# Substitutions in a minibinder against a Marivivens YjbF family lipoprotein

The binder covers a largely nonpolar surface of this lipoprotein, formed by several strands, a proline-bearing loop and a stretch nearer the N-terminus. The starting design has 69 residues in three helices, and its second helix lies against the strands and loop.

Target: MKLTKLAFAALAALAACGPMGENSGAGNFVKGVQGLASSLISGPAEPVEVAPLSREQLAATGVPMMVMVLPSRNATAAMAQISDAGGRKTWMSPDGISVTTQDGIVVATRGLGDDLMGADVDGVLSAIRNGGTVQRTHAFLSGEDQIIRPTLTCTYKKDADQTITILGQNIATTRMAEDCENAQIAFKNYYWLANSGEIVQTQQWISYGVGHLATQRP

Starting binder: KKFNDLSEEEKKEVIEKKIKEYEELYNETKDKGDNRTPEEKSKLARLRAIILMYLLGIKPTENQEKYFQ

This is the structural model for those sequences.
Amino acid sequence: MKLTKLAFAALAALAACGPMGENSGAGNFVKGVQGLASSLISGPAEPVEVAPLSREQLAATGVPMMVMVLPSRNATAAMAQISDAGGRKTWMSPDGISVTTQDGIVVATRGLGDDLMGADVDGVLSAIRNGGTVQRTHAFLSGEDQIIRPTLTCTYKKDADQTITILGQNIATTRMAEDCENAQIAFKNYYWLANSGEIVQTQQWISYGVGHLATQRP
Amino acid sequence: KKFNDLSEEEKKEVIEKKIKEYEELYNETKDKGDNRTPEEKSKLARLRAIILMYLLGIKPTENQEKYFQ
């Protein structure tokens, strides 16, 4: 029962790891972050600001992450992925706020109070990439705790070329503006497209109570 | 004691404890794979998020501080 059981369990988790890169599960995450934390310890002085990880160091962990900013709360959080269900990824903060995205487009939030309960965003990614006009449907709770589903007409156009910096890496982007409205609701969103067409940064309206949520995919 | 008021050595000790807590829960639940409970999935993700905030140099807000205990 002694050493063989303990060593087998611990070594089995570690033995599932390959060299850097294509390692299994959270065993790879633990090793990756322990190594990164140790390299950050090498400085003896009390830091004013610790240098952030490079994108390459984060990619080596194999763990998806997103940075979220909530300007209305003056809050920034790292978000870890908890699920991927049919291309809808759910991200979670340390305090249990969750955000669900489809291709970087926010389709639901939980824990923000005035949450986006769900959204239909069919055609939105294509319109972000190519411009145009599509319909979006958002779901909210009314003041009477009934689900309402306003449909919004959204227009997409290029608004700028910008080089942005993510974890020390400069990324050339095209910023696309999304203008959504109906008779009761109006908002603007922004999406930064890398040359690949990947959305690497966003600013997306959630609700009147929450305002905008910003995301960055390092 | 607030995380933001700790020395760098003390912060590293807190994060090392979070890494160990993550490893323990991961190992306790690894045979379940995708069948982890929502609570287990949530806890694992929140521990990863805490560790990542430290590694990225993102300081917790006052509301986030209690999760760094």

All structures and effects on binding here are computed, not measured. Each trial is compared with the parent sequence, the best design so far. Target residues are labelled as such, and all others belong to the binder.

## Trial 1: L55A

Q: L55, in helix 2, rests against target L36. Is L55A predicted to bind more firmly than the starting design?

A: Yes, more firmly. The binder shifts, and A55 only grazes target P52, L53 and L58. I58 gains target A78, while Y22 loses target V30 and L56 loses target L167. The smaller side chain may allow better seating in this sequence. L55A is carried forward.

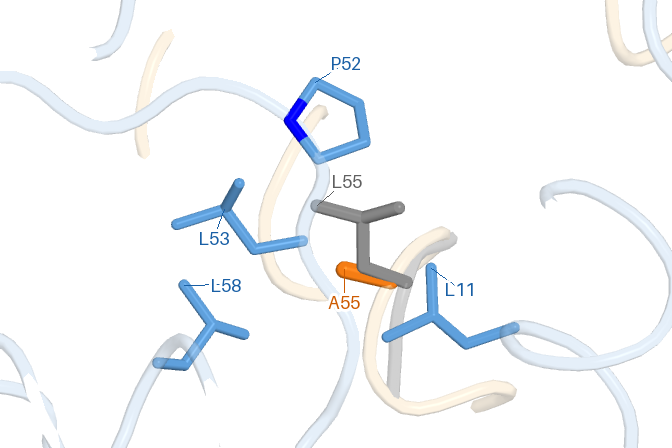
L55A near target P52, L53 and L58, with the old side chain gray, the new one orange and target residues blue. Each close-up shows one of several predicted models, with close polar atoms joined by dashes; the text goes by what most predictions agree on, which may be fewer bonds.

## Trial 2: Y22L

Q: Y22, in helix 1, now has no lasting target contact. Does Y22L reduce the predicted hold?

A: Yes, greatly, and no reliable placement emerges. Contacts do not explain this, though the ring may support the binder's own fold. The parent sequence stays.

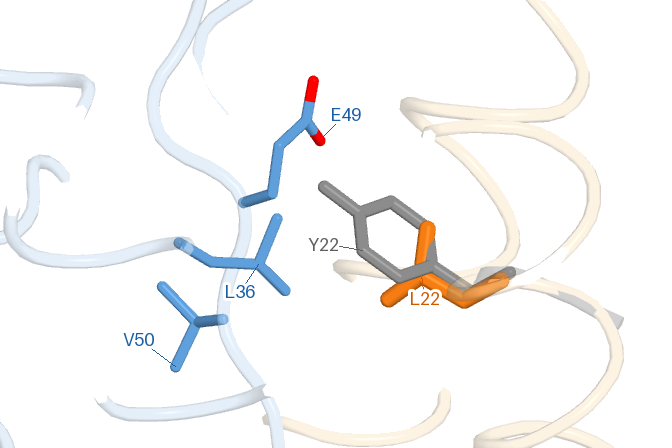
Y22L with target L36, E49 and V50.

## Trial 3: G57M

Q: G57, in the loop after helix 2, makes no consistent target contact. Is G57M expected to bind better or worse?

A: Much worse. M57 meets target P94 and D95, but the binder sits in a different orientation. Glycine may permit a turn that methionine strains. The substitution is dropped.

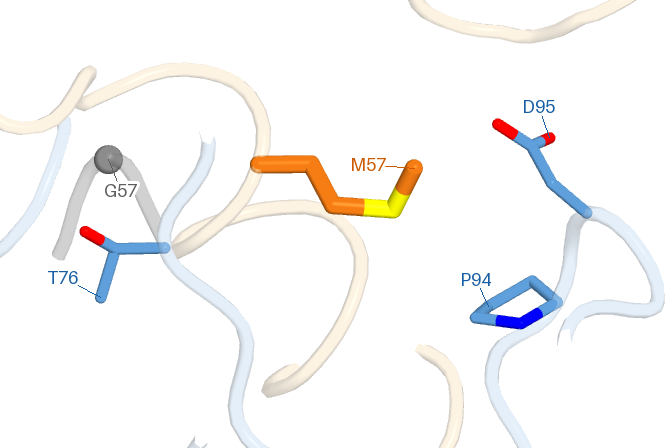
G57M with target T76, P94 and D95.

## Trial 4: E16D + R36K + I50M + I58F

Q: I50 in helix 2 touches target P94, and loop residue I58 touches target T76 and A78. E16 and R36 lack stable target partners. True or false: these substitutions boost predicted affinity.

A: False; predicted affinity falls sharply. M50 keeps its contact, and F58 adds target V33, V67 and A77. The binder moves, and Q64 trades a hydrogen bond to the backbone of target T76 for contact with target D95. That lost bond may outweigh the extra packing. None is kept.

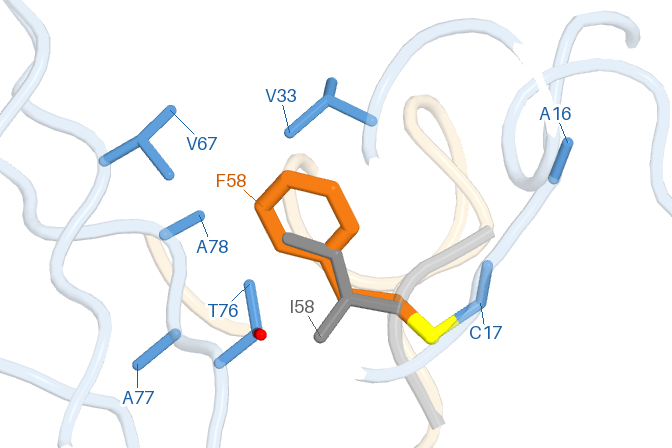
I58F with target V33, V67, T76, A77 and A78.

## Trial 5: E23M + S42V + L52G

Q: In helix 2, S42 touches target M92 and L52 touches target M65. E23, in helix 1, has no regular target partner. If we swap in this variant, does the modelled hold change?

A: Yes, it improves. In a shifted pose, M23 reaches target L53, V42 stays on target M92, G52 just brushes target M65 and A78, and Q64 gains target D95. Valine may suit the nonpolar methionine better than serine, and glycine may make room, but their effects cannot be separated. All three join the parent sequence.

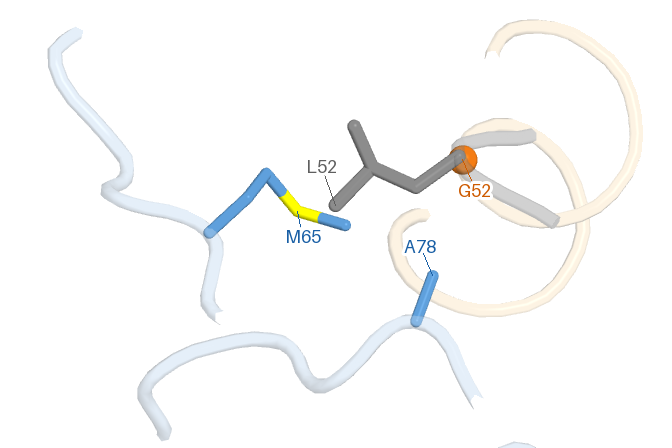
L52G beside target M65 and A78.

## Trial 6: E16D + R48N + L56K + I58A

Q: E16 now touches target V50. In helix 2, R48 meets target V63 and L56 meets target F29, while I58 covers target V67, T76 and A78. What do these substitutions do to the predicted strength of the complex?

A: They weaken it severely, leaving no dependable pose. Adding charge at 56 and shortening 48 and 58 probably sacrifices nonpolar packing. The set is discarded.

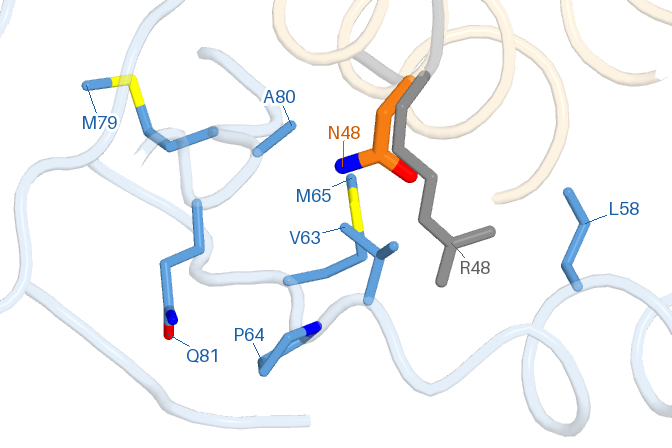
R48N with target L58, V63, M65 and A80.

## Trial 7: A55L + L56F + I58L + K66E

Q: L56 lies on target F29, and I58 on target V67, T76 and A78. A55 and helix 3 residue K66 have no persistent target contacts. Is this variant predicted to bind more firmly than the parent sequence?

A: Yes, more firmly. F56 lies across target M65, V67, A78 and L167, a hydrophobic patch suited to a broad ring. L58 meets target L40, T76 and A78, and L55 meets target V50, while E66 finds no partner. As the binder resettles, K12 forms a salt bridge with target E49, E16 hydrogen-bonds to the backbone of target A51, and F68 leaves target P94.

All four are carried forward and share the credit. Leucine returns to 55 with a new partner, suggesting that its value depends on the pose.

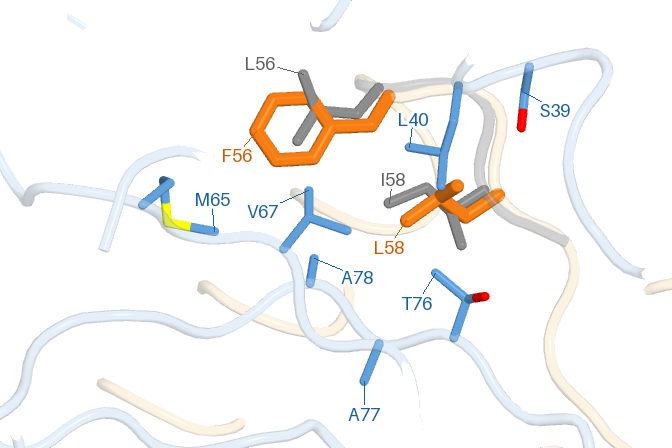
L56F + I58L with target L40, M65, V67, T76 and A78.

## Trial 8: E16W + R48H + L55F + Q64M

Q: E16 hydrogen-bonds to target A51 and S54, and Q64, in helix 3, to target T76. R48 spans target L58, V63, M65 and A80, and L55 touches target V50. Do these substitutions reduce the computed hold?

A: Yes, drastically, and the binder's position becomes uncertain. Losing polar side chains at 16 and 64 may break hydrogen bonds, and the new rings may fit poorly. The parent sequence stands.

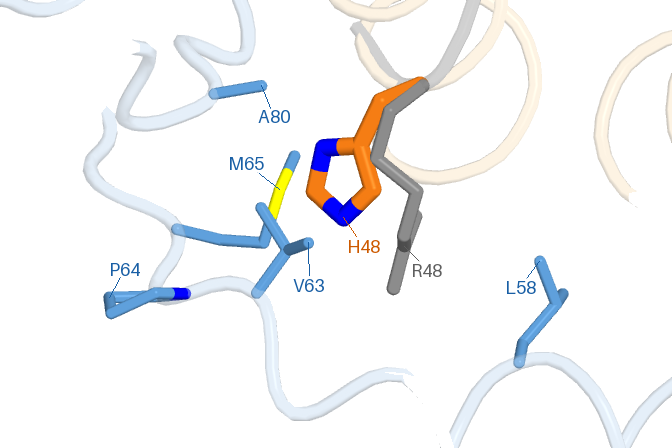
R48H among target L58, V63, M65 and A80.

## Trial 9: A45K + R48E + I50V + M53L

Q: Along helix 2, A45 touches target I82, R48 the patch around target V63, I50 target P94, and M53 target A77, A78 and P94. Should we expect better or worse binding from this variant?

A: Far worse, with no clear placement predicted. Lysine may crowd position 45, while the other three side chains lose reach. None is retained.

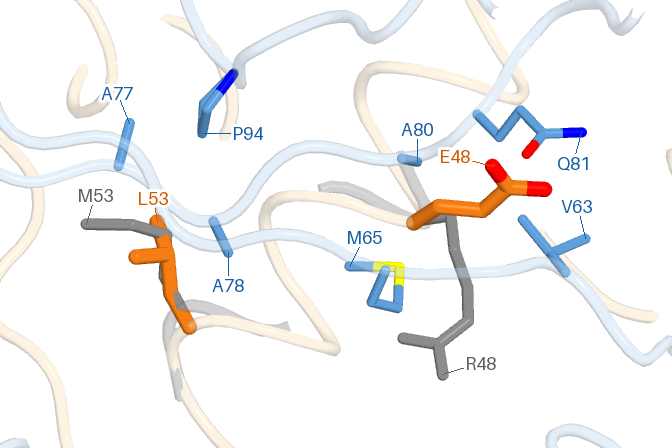
R48E + M53L with target V63, M65, A77, A78 and P94.

## Trial 10: I50M + L55I + F56D + T61S

Q: I50 contacts target P94, L55 target V50, F56 the patch around target V67, and loop residue T61 target A75. True or false: this set raises predicted affinity.

A: False; predicted affinity drops steeply, and the pose is unresolved. Aspartate at 56 is a plausible cause, since burying charge against nonpolar groups is costly, but it is not tested alone. The parent sequence is unchanged.

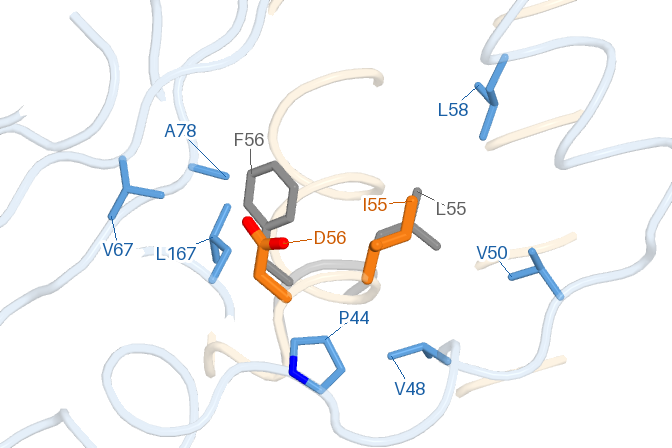
F56D + L55I with target V50, V67, A78 and L167.

## Trial 11: A45V + I51V + L58N + Y67F

Q: A45 meets target I82, and I51 meets target L58. The binder's own L58 touches target L40, T76 and A78, while Y67 in helix 3 lies on target P94 and D95. Is this variant predicted to hold on any differently?

A: Yes, it loses much of its hold and has no trustworthy pose. Polar asparagine may suit leucine's site poorly, or valine may crowd position 45. These substitutions are set aside.

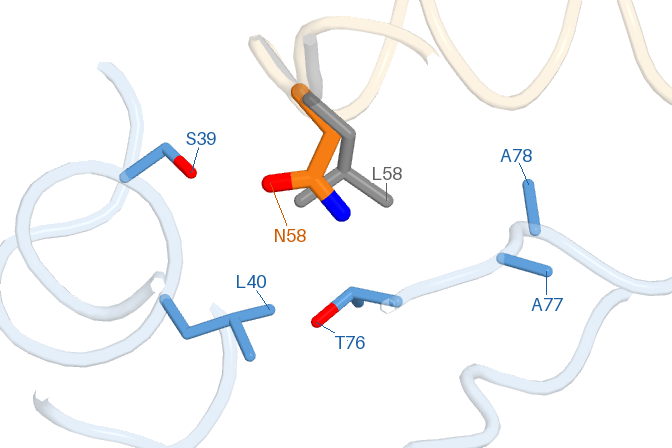
L58N near target L40, T76 and A78.

## Trial 12: K12R + I51N + L55P

Q: K12, in helix 1, pairs with target E49, while I51 rests on target L58 and L55 on target V50. What does this set do to the modelled strength of the complex?

A: It weakens it greatly, and no settled arrangement appears. Proline probably disrupts helix 2, and asparagine may spoil a hydrophobic contact. The parent sequence remains.

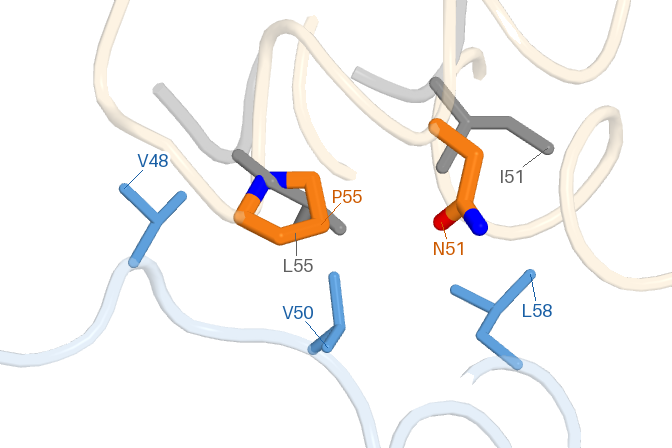
L55P + I51N with target V48, V50 and L58.

## Trial 13: A45V

Q: A45 sits against target I82. Is A45V alone expected to leave the target more firmly bound?

A: No, far less firmly, and the binder cannot be placed reliably. Space here appears too tight for a branched side chain, and valine also favors helices less than alanine does. This substitution could by itself account for trial 11. Alanine stays.

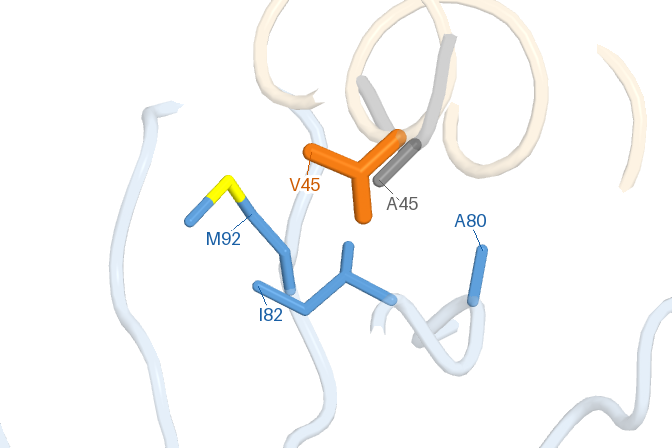
A45V beside target A80, I82 and M92.

## Trial 14: F56V

Q: F56 covers target M65, V67, A78 and L167. Does F56V reduce the predicted hold?

A: Yes, by a large margin, with no convincing pose. Valine is also nonpolar, so this patch seems to need size and reach as well. Phenylalanine is retained.

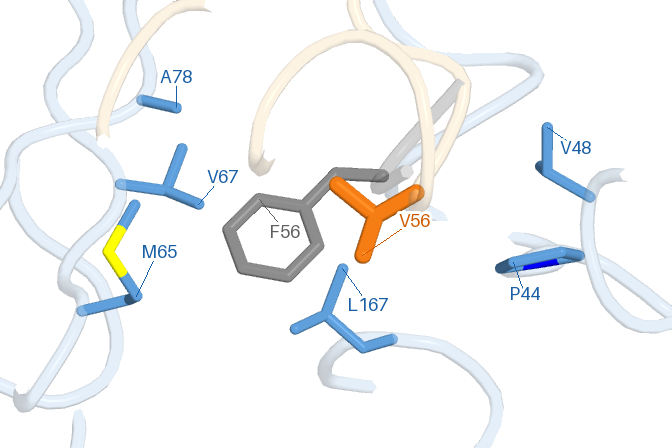
F56V with target M65, V67, A78 and L167.

## Trial 15: E16L + R46E + L58F + Y67H

Q: E16 bonds to target A51 and S54. R46, in helix 2, lies on target M92 and P94 and hydrogen-bonds to the latter's backbone. L58 touches target L40, T76 and A78, and Y67 target P94 and D95. Is predicted binding better or worse with this variant?

A: Much worse. In a displaced pose, L16 meets target L40 and F58 meets target V67 and T76. E46 and H67 lack lasting contacts, and the K12 salt bridge disappears. New packing on target F29 and L36 apparently cannot compensate. The variant is dropped.

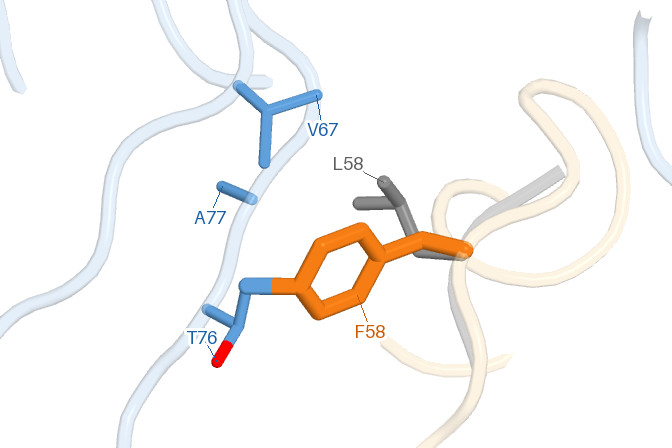
L58F with target V67, T76 and A77.

## Trial 16: I19K + R46M + A49V + I50V

Q: I19, in helix 1, touches target S54 and L58, while R46, A49 and I50 surround target P94. True or false: these substitutions increase computed affinity.

A: False; computed affinity falls heavily, and the placement is uncertain. Methionine cannot make arginine's side-chain hydrogen bond, V49 may crowd the target loop, and K19 may bury a charge. None is carried forward.

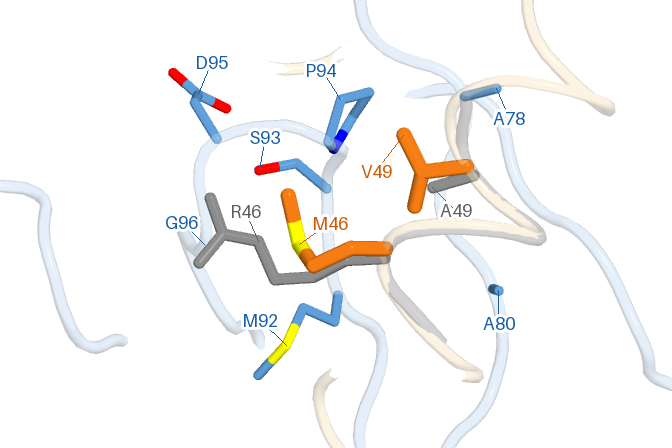
A49V + R46M with target M92, S93, P94 and D95.

## The design with E23M + S42V + L52G + L56F + I58L + K66E

The best design comes from trial 7. It is predicted to bind far better than the start, and its interface is modelled with confidence.

Final binder: KKFNDLSEEEKKEVIEKKIKEYMELYNETKDKGDNRTPEEKVKLARLRAIIGMYLFGLKPTENQEEYFQ

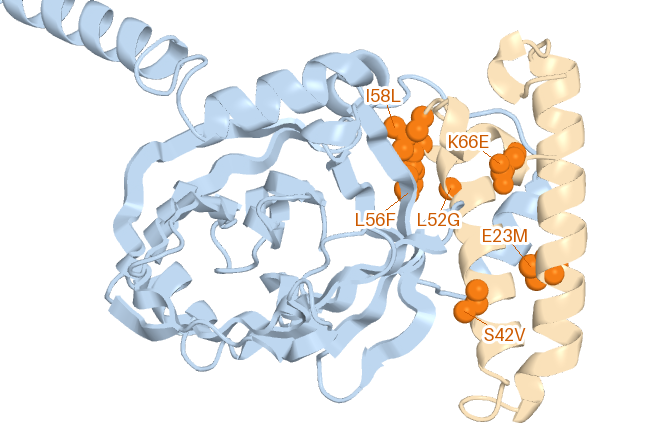
The whole final complex, with the target pale blue, the binder pale orange and side chains that differ from the start as orange spheres.

## What this target wants from a binder

The predictions most clearly favor a large hydrophobic side chain, phenylalanine, at 56 over target M65, V67, A78 and L167, and a small alanine at 45 against target I82. Single substitutions support both.

Grouped substitutions and modelled contacts give less certain guidance. They favor R46, A49, I50, M53 and Y67 around target P94, the long R48 across target V63 and M65, and nonpolar residues at 19, 23, 42, 51 and 58. Position 55 depends on context. The favored polar links join K12 to target E49, E16 to target A51 and S54, and Q64 to the backbone of target T76.

The predictions disfavor valine at 45 or 56, and probably charge at 56, phenylalanine at 58 and proline within helix 2. They also favor keeping Y22 and G57, where the replacements tried are costly even when the original residue has no regular contact with the target.